# Reading the interface of a minibinder for an anti-sigma factor antagonist

The target, an anti-sigma factor antagonist: MAIIQSERDGVFIFKLDGKIIAPDVQELTDVVQNALSQANDSPKLVFDFKDVTGMDSSGLGALMKIYAAIHPLGGTIAVINVNKHVKNLIVMARLITVFRNFESEDEAIWELLNPPPESPQ

The starting minibinder, 71 residues long: SNWTVKELIIVLKPLLRRVEKRPSTKEEKKVQFALLNQFEKGVEEEKGNATEKELKELESLIKRIREILNQ

Backbone model:
């Protein structure tokens, strides 16, 4: 798995290439933790799935662990470009119910910077 | 993949809400059971660092999710 990290308008962007499975999930965790060491309050993360070719339950677990790490900081996560033709990727992505799903980087950044009013839940 | 009890409570609450909202398909249940198995294994060494209240909450969440998935 390859990871291209960038930042745009205070939003961390991680472009993922390949499969999100063990043992590759450790690299993902390490890259995100390094980025978060430089974050202020309410970190905003975007995972770009354009070149993601697969994910299993270990990959899903790693993404949920990232959520657990940033949730106490008021952080939010979005995923973009989930490929509808990759077998089971839509099922896996929908099981990450705590992530917001968008069709483009521009949309994700705008929505994360302009969140809806606080939900009572 | 080691989990603290607090981390699991954070991710198990939205998982519980998801399984309460609508029935899971067979394919979804396979993934959900695999996640629960990973969570239970990954938290085992961290239970000693949690309060009694946190351990009770964790146990209740896992039990309830498994009950719903087994219906």
């Amino acid at each position: 798995m390859a990871i291209i990290q960038s930042e745009r308008d205070g939003v961390f962007i991680f472009k993922l290439d390949g499969k999100i499975i063990a043992p590759d999930v450790q690299e993902l965790t390490d890259v995100v933790q390094n980025a978060l060491s430089q974050a202020n309050d309410s970190p905003k993360l975007v995972f770009d799935f354009k070149d993601v070719t697969g994910m299993d339950s270990s990959g899903l677990g790693a993404l949920m662990k990232i959520y657990a790490a940033i949730h106490p900081l008021g952080g939010t996560i979005a995923v973009i470009n989930v490929n509808k033709h990759v077998k089971n990727l839509i099922v896996m992505a929908r099981l990450i119910t705590v992530f917001r799903n968008f069709e483009s980087e521009d949309e994700a950044i705008w929505e994360l910077l302009n969140p809806p009013p606080e939900s009572p839940q | 993949s080691n989990w603290t009890v607090k981390e699991l409570i954070i991710v198990l609450k939205p998982l519980l809400r998801r399984v309460e909202k609508r029935p899971s398909t067979k394919e979804e249940k396979k993934v959900q059971f695999a996640l629960l198995n990973q969570f239970e294994k990954g938290v085992e060494e961290e239970k000693g660092n949690a309060t009694e209240k946190e351990l009770k909450e964790l146990e209740s969440l896992i039990k309830r999710i498994r009950e719903i998935l087994n219906q």

The target site includes a helical surface bearing Ser57, Leu60, Met64, Lys65, Tyr67, Ala68 and Met92, along with loop residues Arg94, Leu95, Thr97 and Val98. The binder meets it mainly with two helices. All structures and binding effects here come from calculation, not experiment.

Each variant makes one swap in the current lead, meaning the best binder so far, which is initially the starting design.

## R18A

Binder Arg18, in the first helix, rests against target Thr97. What happens when it is trimmed to alanine?

Prediction: The swap is tolerated, with no clear gain, so it is not kept. Ala18 and binder Arg22 both contact target Arg94, while the second helix loses contacts with target Leu95. The long side chain appears dispensable.

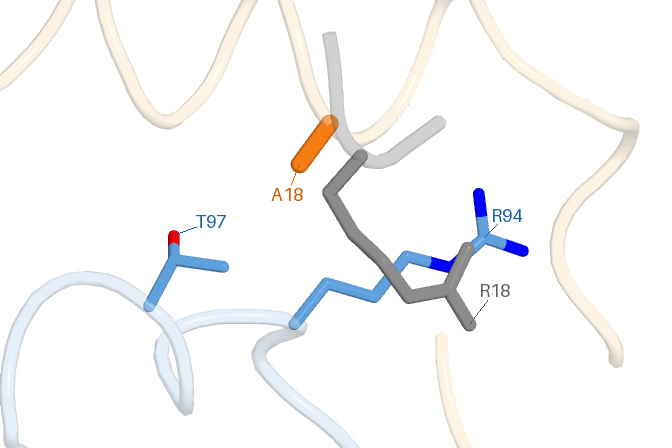
R18A, with the old side chain in gray, the new one in orange and target Arg94 and Thr97 in blue. These views use one predicted model apiece and draw its polar contacts as dashes; the description keeps to bonds found in a majority of the models.

## E7S

In the first helix, binder Glu7 forms a salt bridge with target Lys65 and touches Ala68. How does serine fare?

Prediction: Binding is predicted to be severely impaired, and Glu7 stays. Serine still touches Ala68 but is short and uncharged. The salt bridge disappears, as does the hydrogen bond from binder Asn2's backbone to Lys65, suggesting that the charge pair anchors this end.

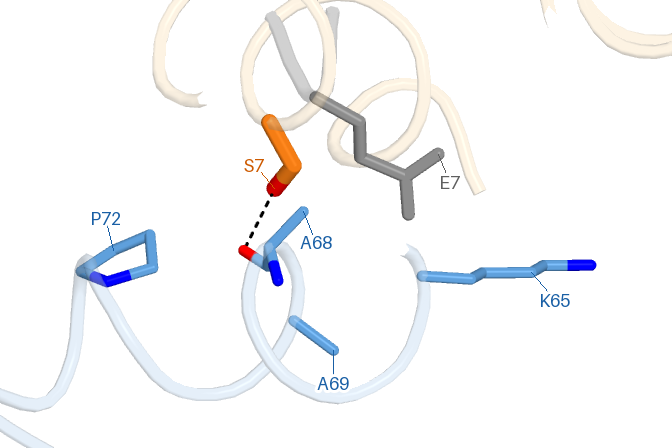
E7S beside target Lys65, Ala68, Ala69 and Pro72.

## R18L

What if binder Arg18, lying against target Thr97, becomes a hydrophobic leucine?

Prediction: This variant is a poorer predicted binder and is dropped. Leu18 contacts target Arg94, and binder Pro14 loses its contact with target Val98. Leucine's bulky, nonpolar end may fit awkwardly here, though the contacts resemble alanine's and do not clearly explain the difference.

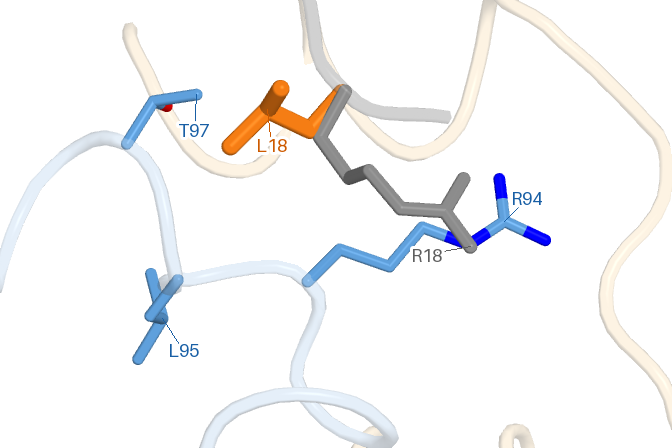
R18L near target Arg94, Leu95 and Thr97.

## R18S

Serine is small and polar. How does it compare with binder Arg18, which leans on target Thr97?

Prediction: The calculation finds little difference, so the current lead stands. Ser18 hydrogen-bonds to target Arg94 through both side chain and backbone, perhaps offsetting the second helix's lost contacts with target Leu95.

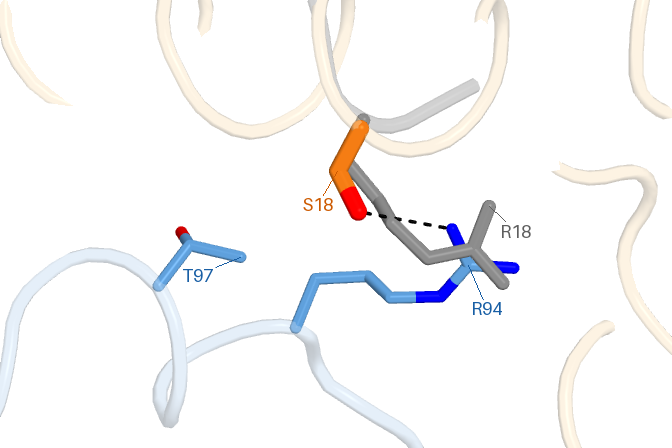
R18S with target Arg94 and Thr97.

## L35F

Binder Leu35, in the second helix, nestles against target Leu60 and Met64. What does an aromatic ring do here?

Prediction: The swap is predicted to be highly damaging and is discarded. The binder shifts, Phe35 meets target Ile96 instead, and binder Phe39 loses target Met64. The rigid ring probably fits poorly in the space leucine fills.

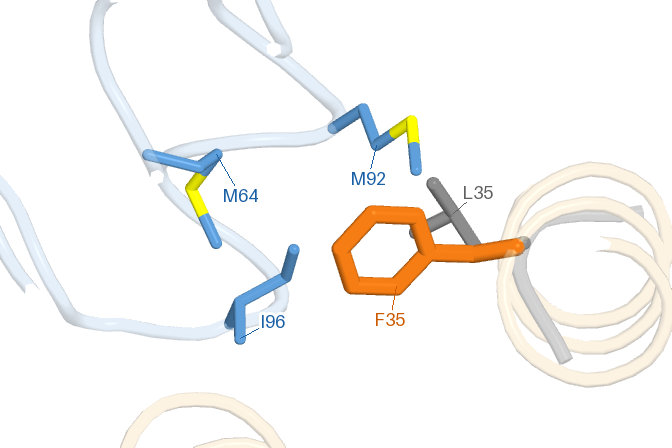
L35F with target Met64, Met92 and Ile96, the old binder overlaid on the new pose.

## Q38G

Binder Gln38, in the second helix, hydrogen-bonds to target Ser57. What follows from removing its side chain?

Prediction: The calculation disfavors glycine, so Gln38 remains. Gly38 makes no lasting contact with the target. The missing hydrogen bond is a likely cost, and glycine's flexibility may also weaken the helix.

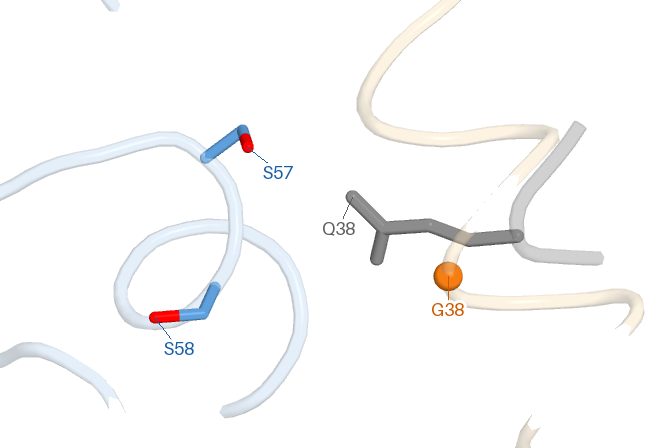
Q38G opposite target Ser57 and Ser58.

## E46V

Binder Glu46, farther along the second helix, has no consistent contact with the target. What is the effect of valine?

Prediction: The swap is predicted to improve binding, and this variant becomes the current lead. Val46 also stays clear of the target. Elsewhere, binder Lys6 reaches target Pro72 and binder Arg18 hydrogen-bonds with target Arg94, while binder Pro14 loses target Val98. The benefit seems indirect, and the contacts leave its cause unclear.

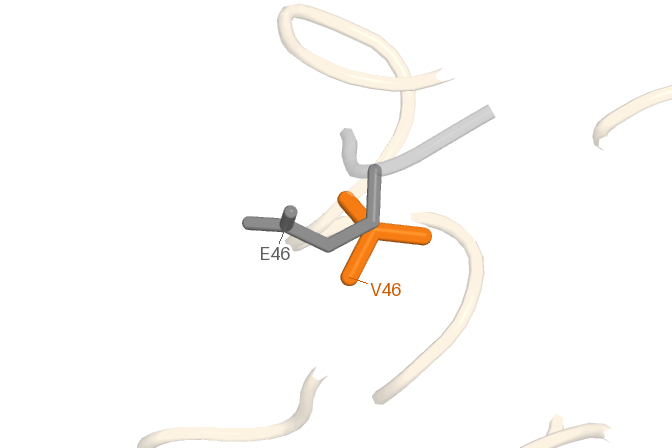
E46V, with no target residue near enough to be drawn.

## F39I

The ring of binder Phe39, in the second helix, lies against target Met64. How does isoleucine, also hydrophobic, compare?

Prediction: It is predicted to destabilize the complex greatly and is not adopted. Ile39 makes no stable target contact, the binder moves, and its Arg18 loses hold of target Arg94. Phenylalanine's reach and flat face, a good partner for methionine, probably matter beyond hydrophobicity alone.

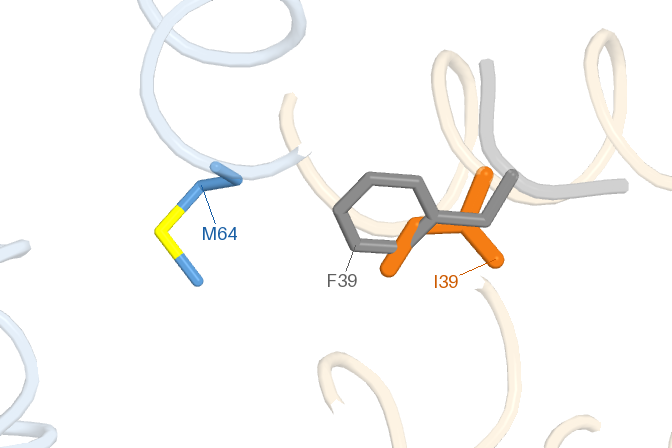
F39I and target Met64.

## R17K

Binder Arg17, in the first helix, makes no regular target contact. Does lysine change anything?

Prediction: The swap is essentially neutral in the calculation, and the current lead is unchanged. Lys17 likewise leaves the target alone, as fits a charge-preserving swap outside the interface.

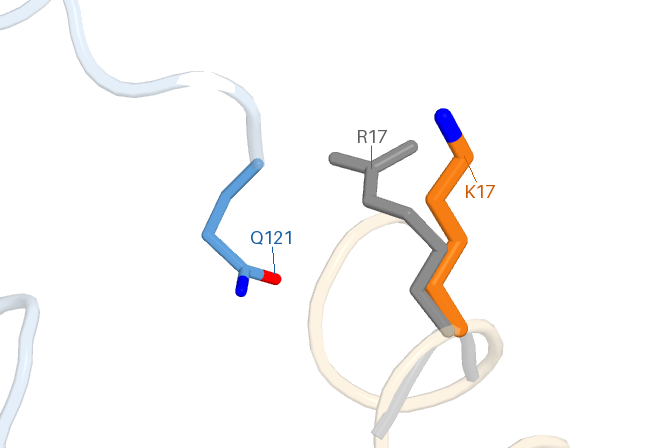
R17K with target Gln121.

## Q32K

From the second helix, binder Gln32 hydrogen-bonds to the backbone of target Met92. How does lysine behave here?

Prediction: This is a much poorer predicted binder, so Gln32 is retained. Lys32 touches Met92 without the hydrogen bond, and binder Arg18 and Arg22 lose backbone hydrogen bonds to target Arg94. An added positive charge near that arginine may compound the loss.

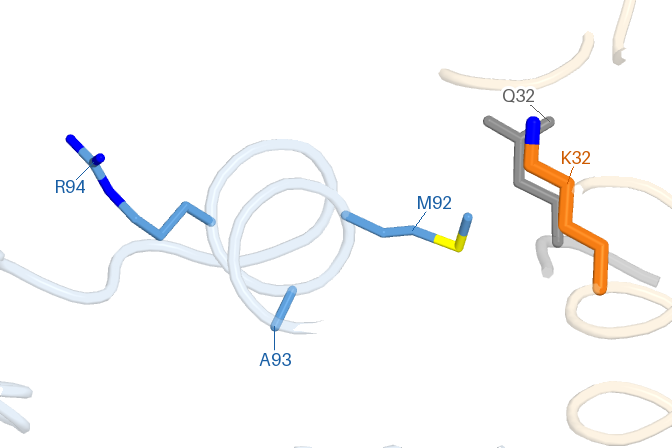
Q32K beside target Met92, Ala93 and Arg94.

## R18V

In the current lead, binder Arg18 lies against target Arg94 and hydrogen-bonds to both it and Thr97. What does a compact valine do?

Prediction: Valine is predicted to be tolerated, but does not displace the current lead. It keeps the contact with Arg94 and the bond made by its own backbone, while binder Gln32 switches its hydrogen bond from target Met92 to Ala93. The bonds from arginine's side chain seem to add little.

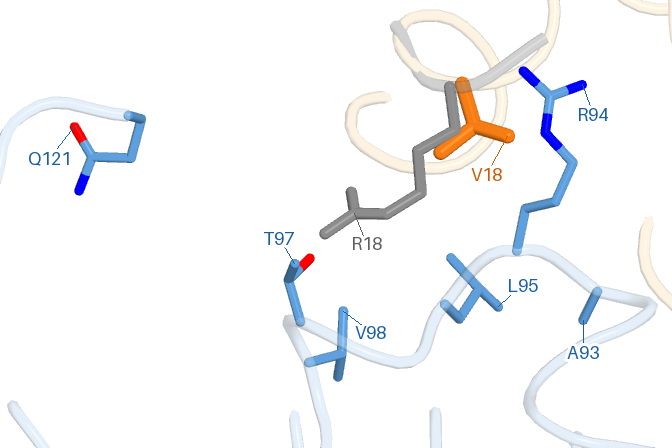
R18V among target Ala93, Arg94, Leu95, Thr97 and Val98.

## R18N

How does asparagine compare with binder Arg18 and its hydrogen bonds to target Arg94 and Thr97?

Prediction: Predicted binding is about the same, and Arg18 stays. Asn18 preserves the Arg94 interactions but not the Thr97 bond, which again looks optional.

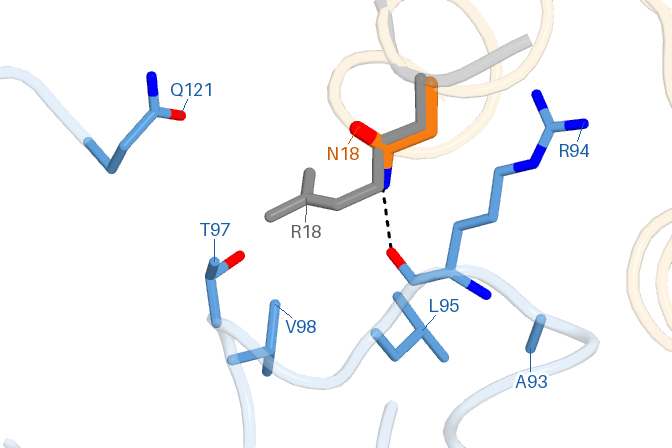
R18N near target Arg94, Leu95 and Thr97.

## Q38H

Binder Gln38 now hydrogen-bonds to both the side chain and backbone of target Ser57. What happens with histidine, another polar residue?

Prediction: The swap is predicted to impair binding and is set aside. His38 rests on target Gly61, the binder shifts, and both Ser57 bonds are lost. As with glycine, the likely problem is failing to reproduce the bonding of glutamine's flexible amide.

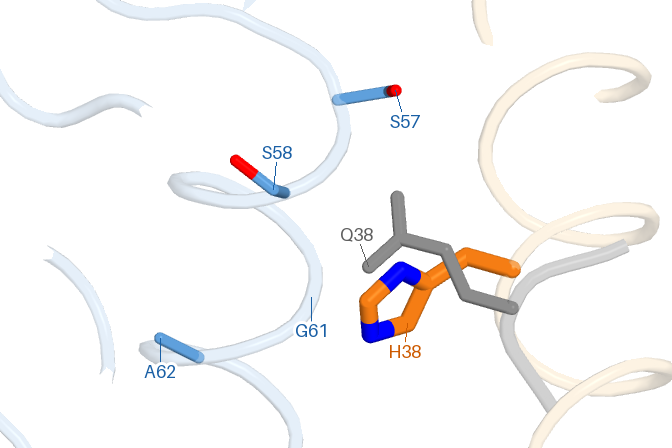
Q38H with target Ser57, Ser58, Gly61 and Ala62.

## E28W

Binder Glu28, early in the second helix, touches target Met92 and forms a salt bridge with Arg94. How does tryptophan fare?

Prediction: Tryptophan is disfavored by the calculation and is not kept. It contacts Met92 and hydrogen-bonds to its backbone, but the salt bridge is gone, along with binder Arg18's backbone bond to target Arg94. The new interactions apparently cannot replace the charge pair.

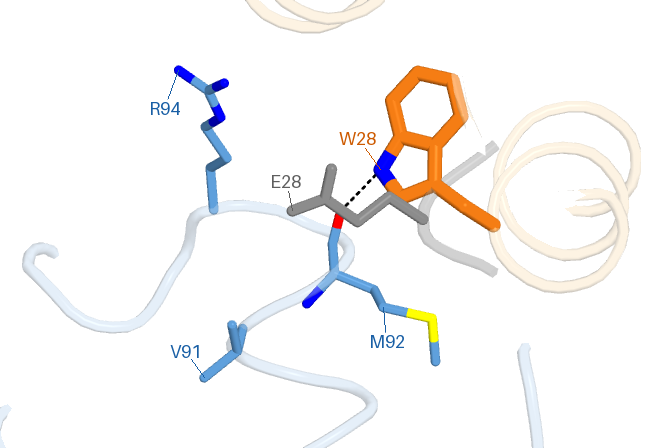
E28W beside target Val91, Met92 and Arg94.

## E28K

What if binder Glu28, which touches target Met92 and pairs with Arg94, has its charge reversed?

Prediction: The swap is predicted to be severely damaging, leaving Glu28 in place. Lys28 still touches Met92 but sets a positive charge beside Arg94, and binder Arg18 loses hydrogen bonds to the target loop. Turning attraction into repulsion plausibly costs more than simply removing it, as tryptophan does.

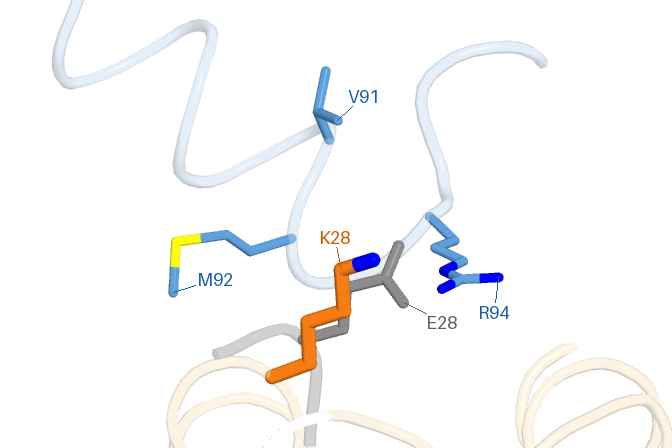
E28K with target Val91, Met92 and Arg94.

## P14I

Binder Pro14 sits within the first helix and has no persistent target contact in the current lead. What does isoleucine do there?

Prediction: The swap is predicted to be advantageous, and this variant, which also carries E46V, becomes the current lead. Ile14 settles against target Met64 and Tyr67, and binder Leu35 regains Met64, although binder Ile10 loses target Tyr67 and His71. Isoleucine probably fills out the hydrophobic patch and, unlike proline, offers a backbone NH to support the helix.

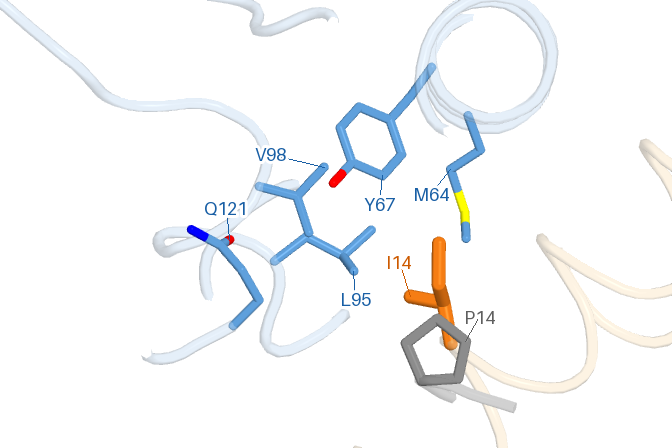
P14I among target Met64, Tyr67, Leu95 and Val98.

## R22T

Binder Arg22, in the loop between the helices, touches target Arg94 and hydrogen-bonds to it through the backbone, placing like charges close together. How does threonine compare?

Prediction: The calculation shows no clear change, so Arg22 remains. Thr22 keeps the backbone bond, adds a side-chain bond and removes the like charge. Those gains may be balanced by lost packing against Arg94.

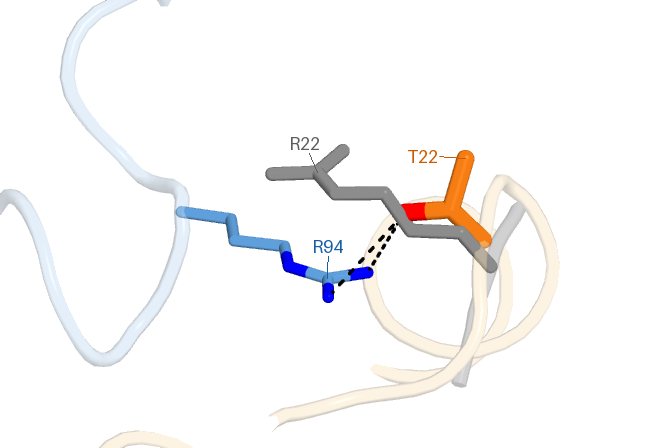
R22T and target Arg94.

## L35Y

Binder Leu35 contacts target Leu60 and Met64. What is the effect of tyrosine, a ring bearing a hydroxyl?

Prediction: The variant is a poorer predicted binder and is dropped. Tyr35 keeps both contacts and also reaches target Ala93 and Leu95, but binder Gln38 loses its bond to the backbone of target Ser57. As with phenylalanine, the ring may be too bulky for the neighboring interactions to stay intact.

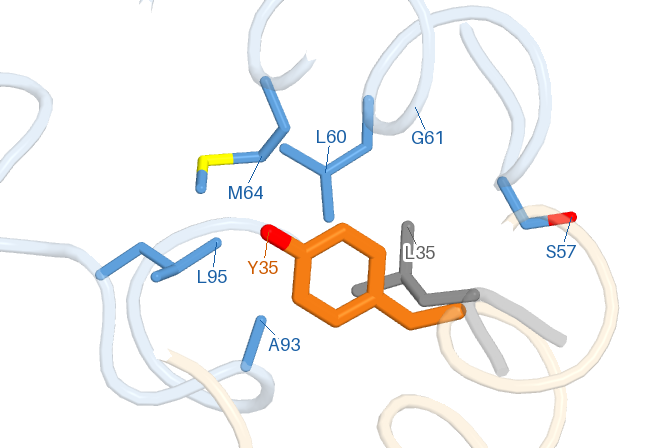
L35Y among target Ser57, Leu60, Met64, Ala93 and Leu95.

## N2Y

Binder Asn2, in the N-terminal loop, hydrogen-bonds through its backbone to target Lys65. What happens when it becomes tyrosine?

Prediction: Tyrosine is tolerated in the calculation, without a clear benefit, and is not carried forward. It keeps the backbone bond and lies against target Gln26, Thr29 and Lys65, while binder Glu7 loses target Ala69. Extra contact at this edge seems to count for little.

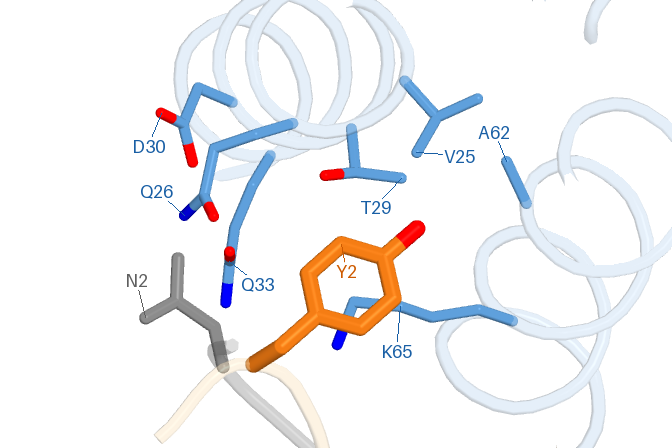
N2Y near target Gln26, Thr29 and Lys65.

## The overall best design

The best design carries P14I/E46V: SNWTVKELIIVLKILLRRVEKRPSTKEEKKVQFALLNQFEKGVEEVKGNATEKELKELESLIKRIREILNQ

It is a far better predicted binder than the starting design, and its interface is modelled with confidence.

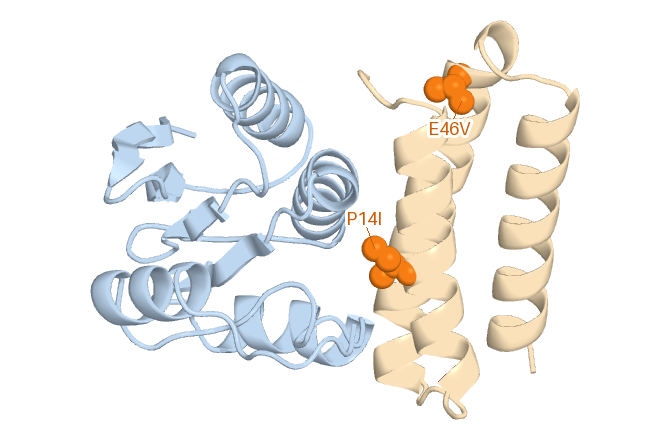
The whole complex, with the target in pale blue, the binder in pale orange and the changed side chains of P14I/E46V as orange spheres.

## What this target wants from a binder

The predictions favor a well-fitted hydrophobic center around target Leu60, Met64 and Tyr67, supplied by binder Ile14, Leu35 and Phe39. Shape matters: aromatic rings are disfavored at position 35, whereas the ring at 39 is strongly preferred to isoleucine.

On either side, the calculation favors acidic residues facing the target's positive charges, with binder Glu7 at target Lys65 and binder Glu28 at target Arg94. It also favors glutamines at binder positions 32 and 38, which hydrogen-bond to target Met92 and Ser57. It argues against giving up these pairings, especially through serine at 7 or lysine at 28 or 32.

Binder positions 2, 17, 18 and 22 are predicted to be more forgiving, apart from leucine at 18. Valine is favored over glutamate at 46, though it does not touch the target. Overall, the predictions favor matching shape and charge over simply adding contacts.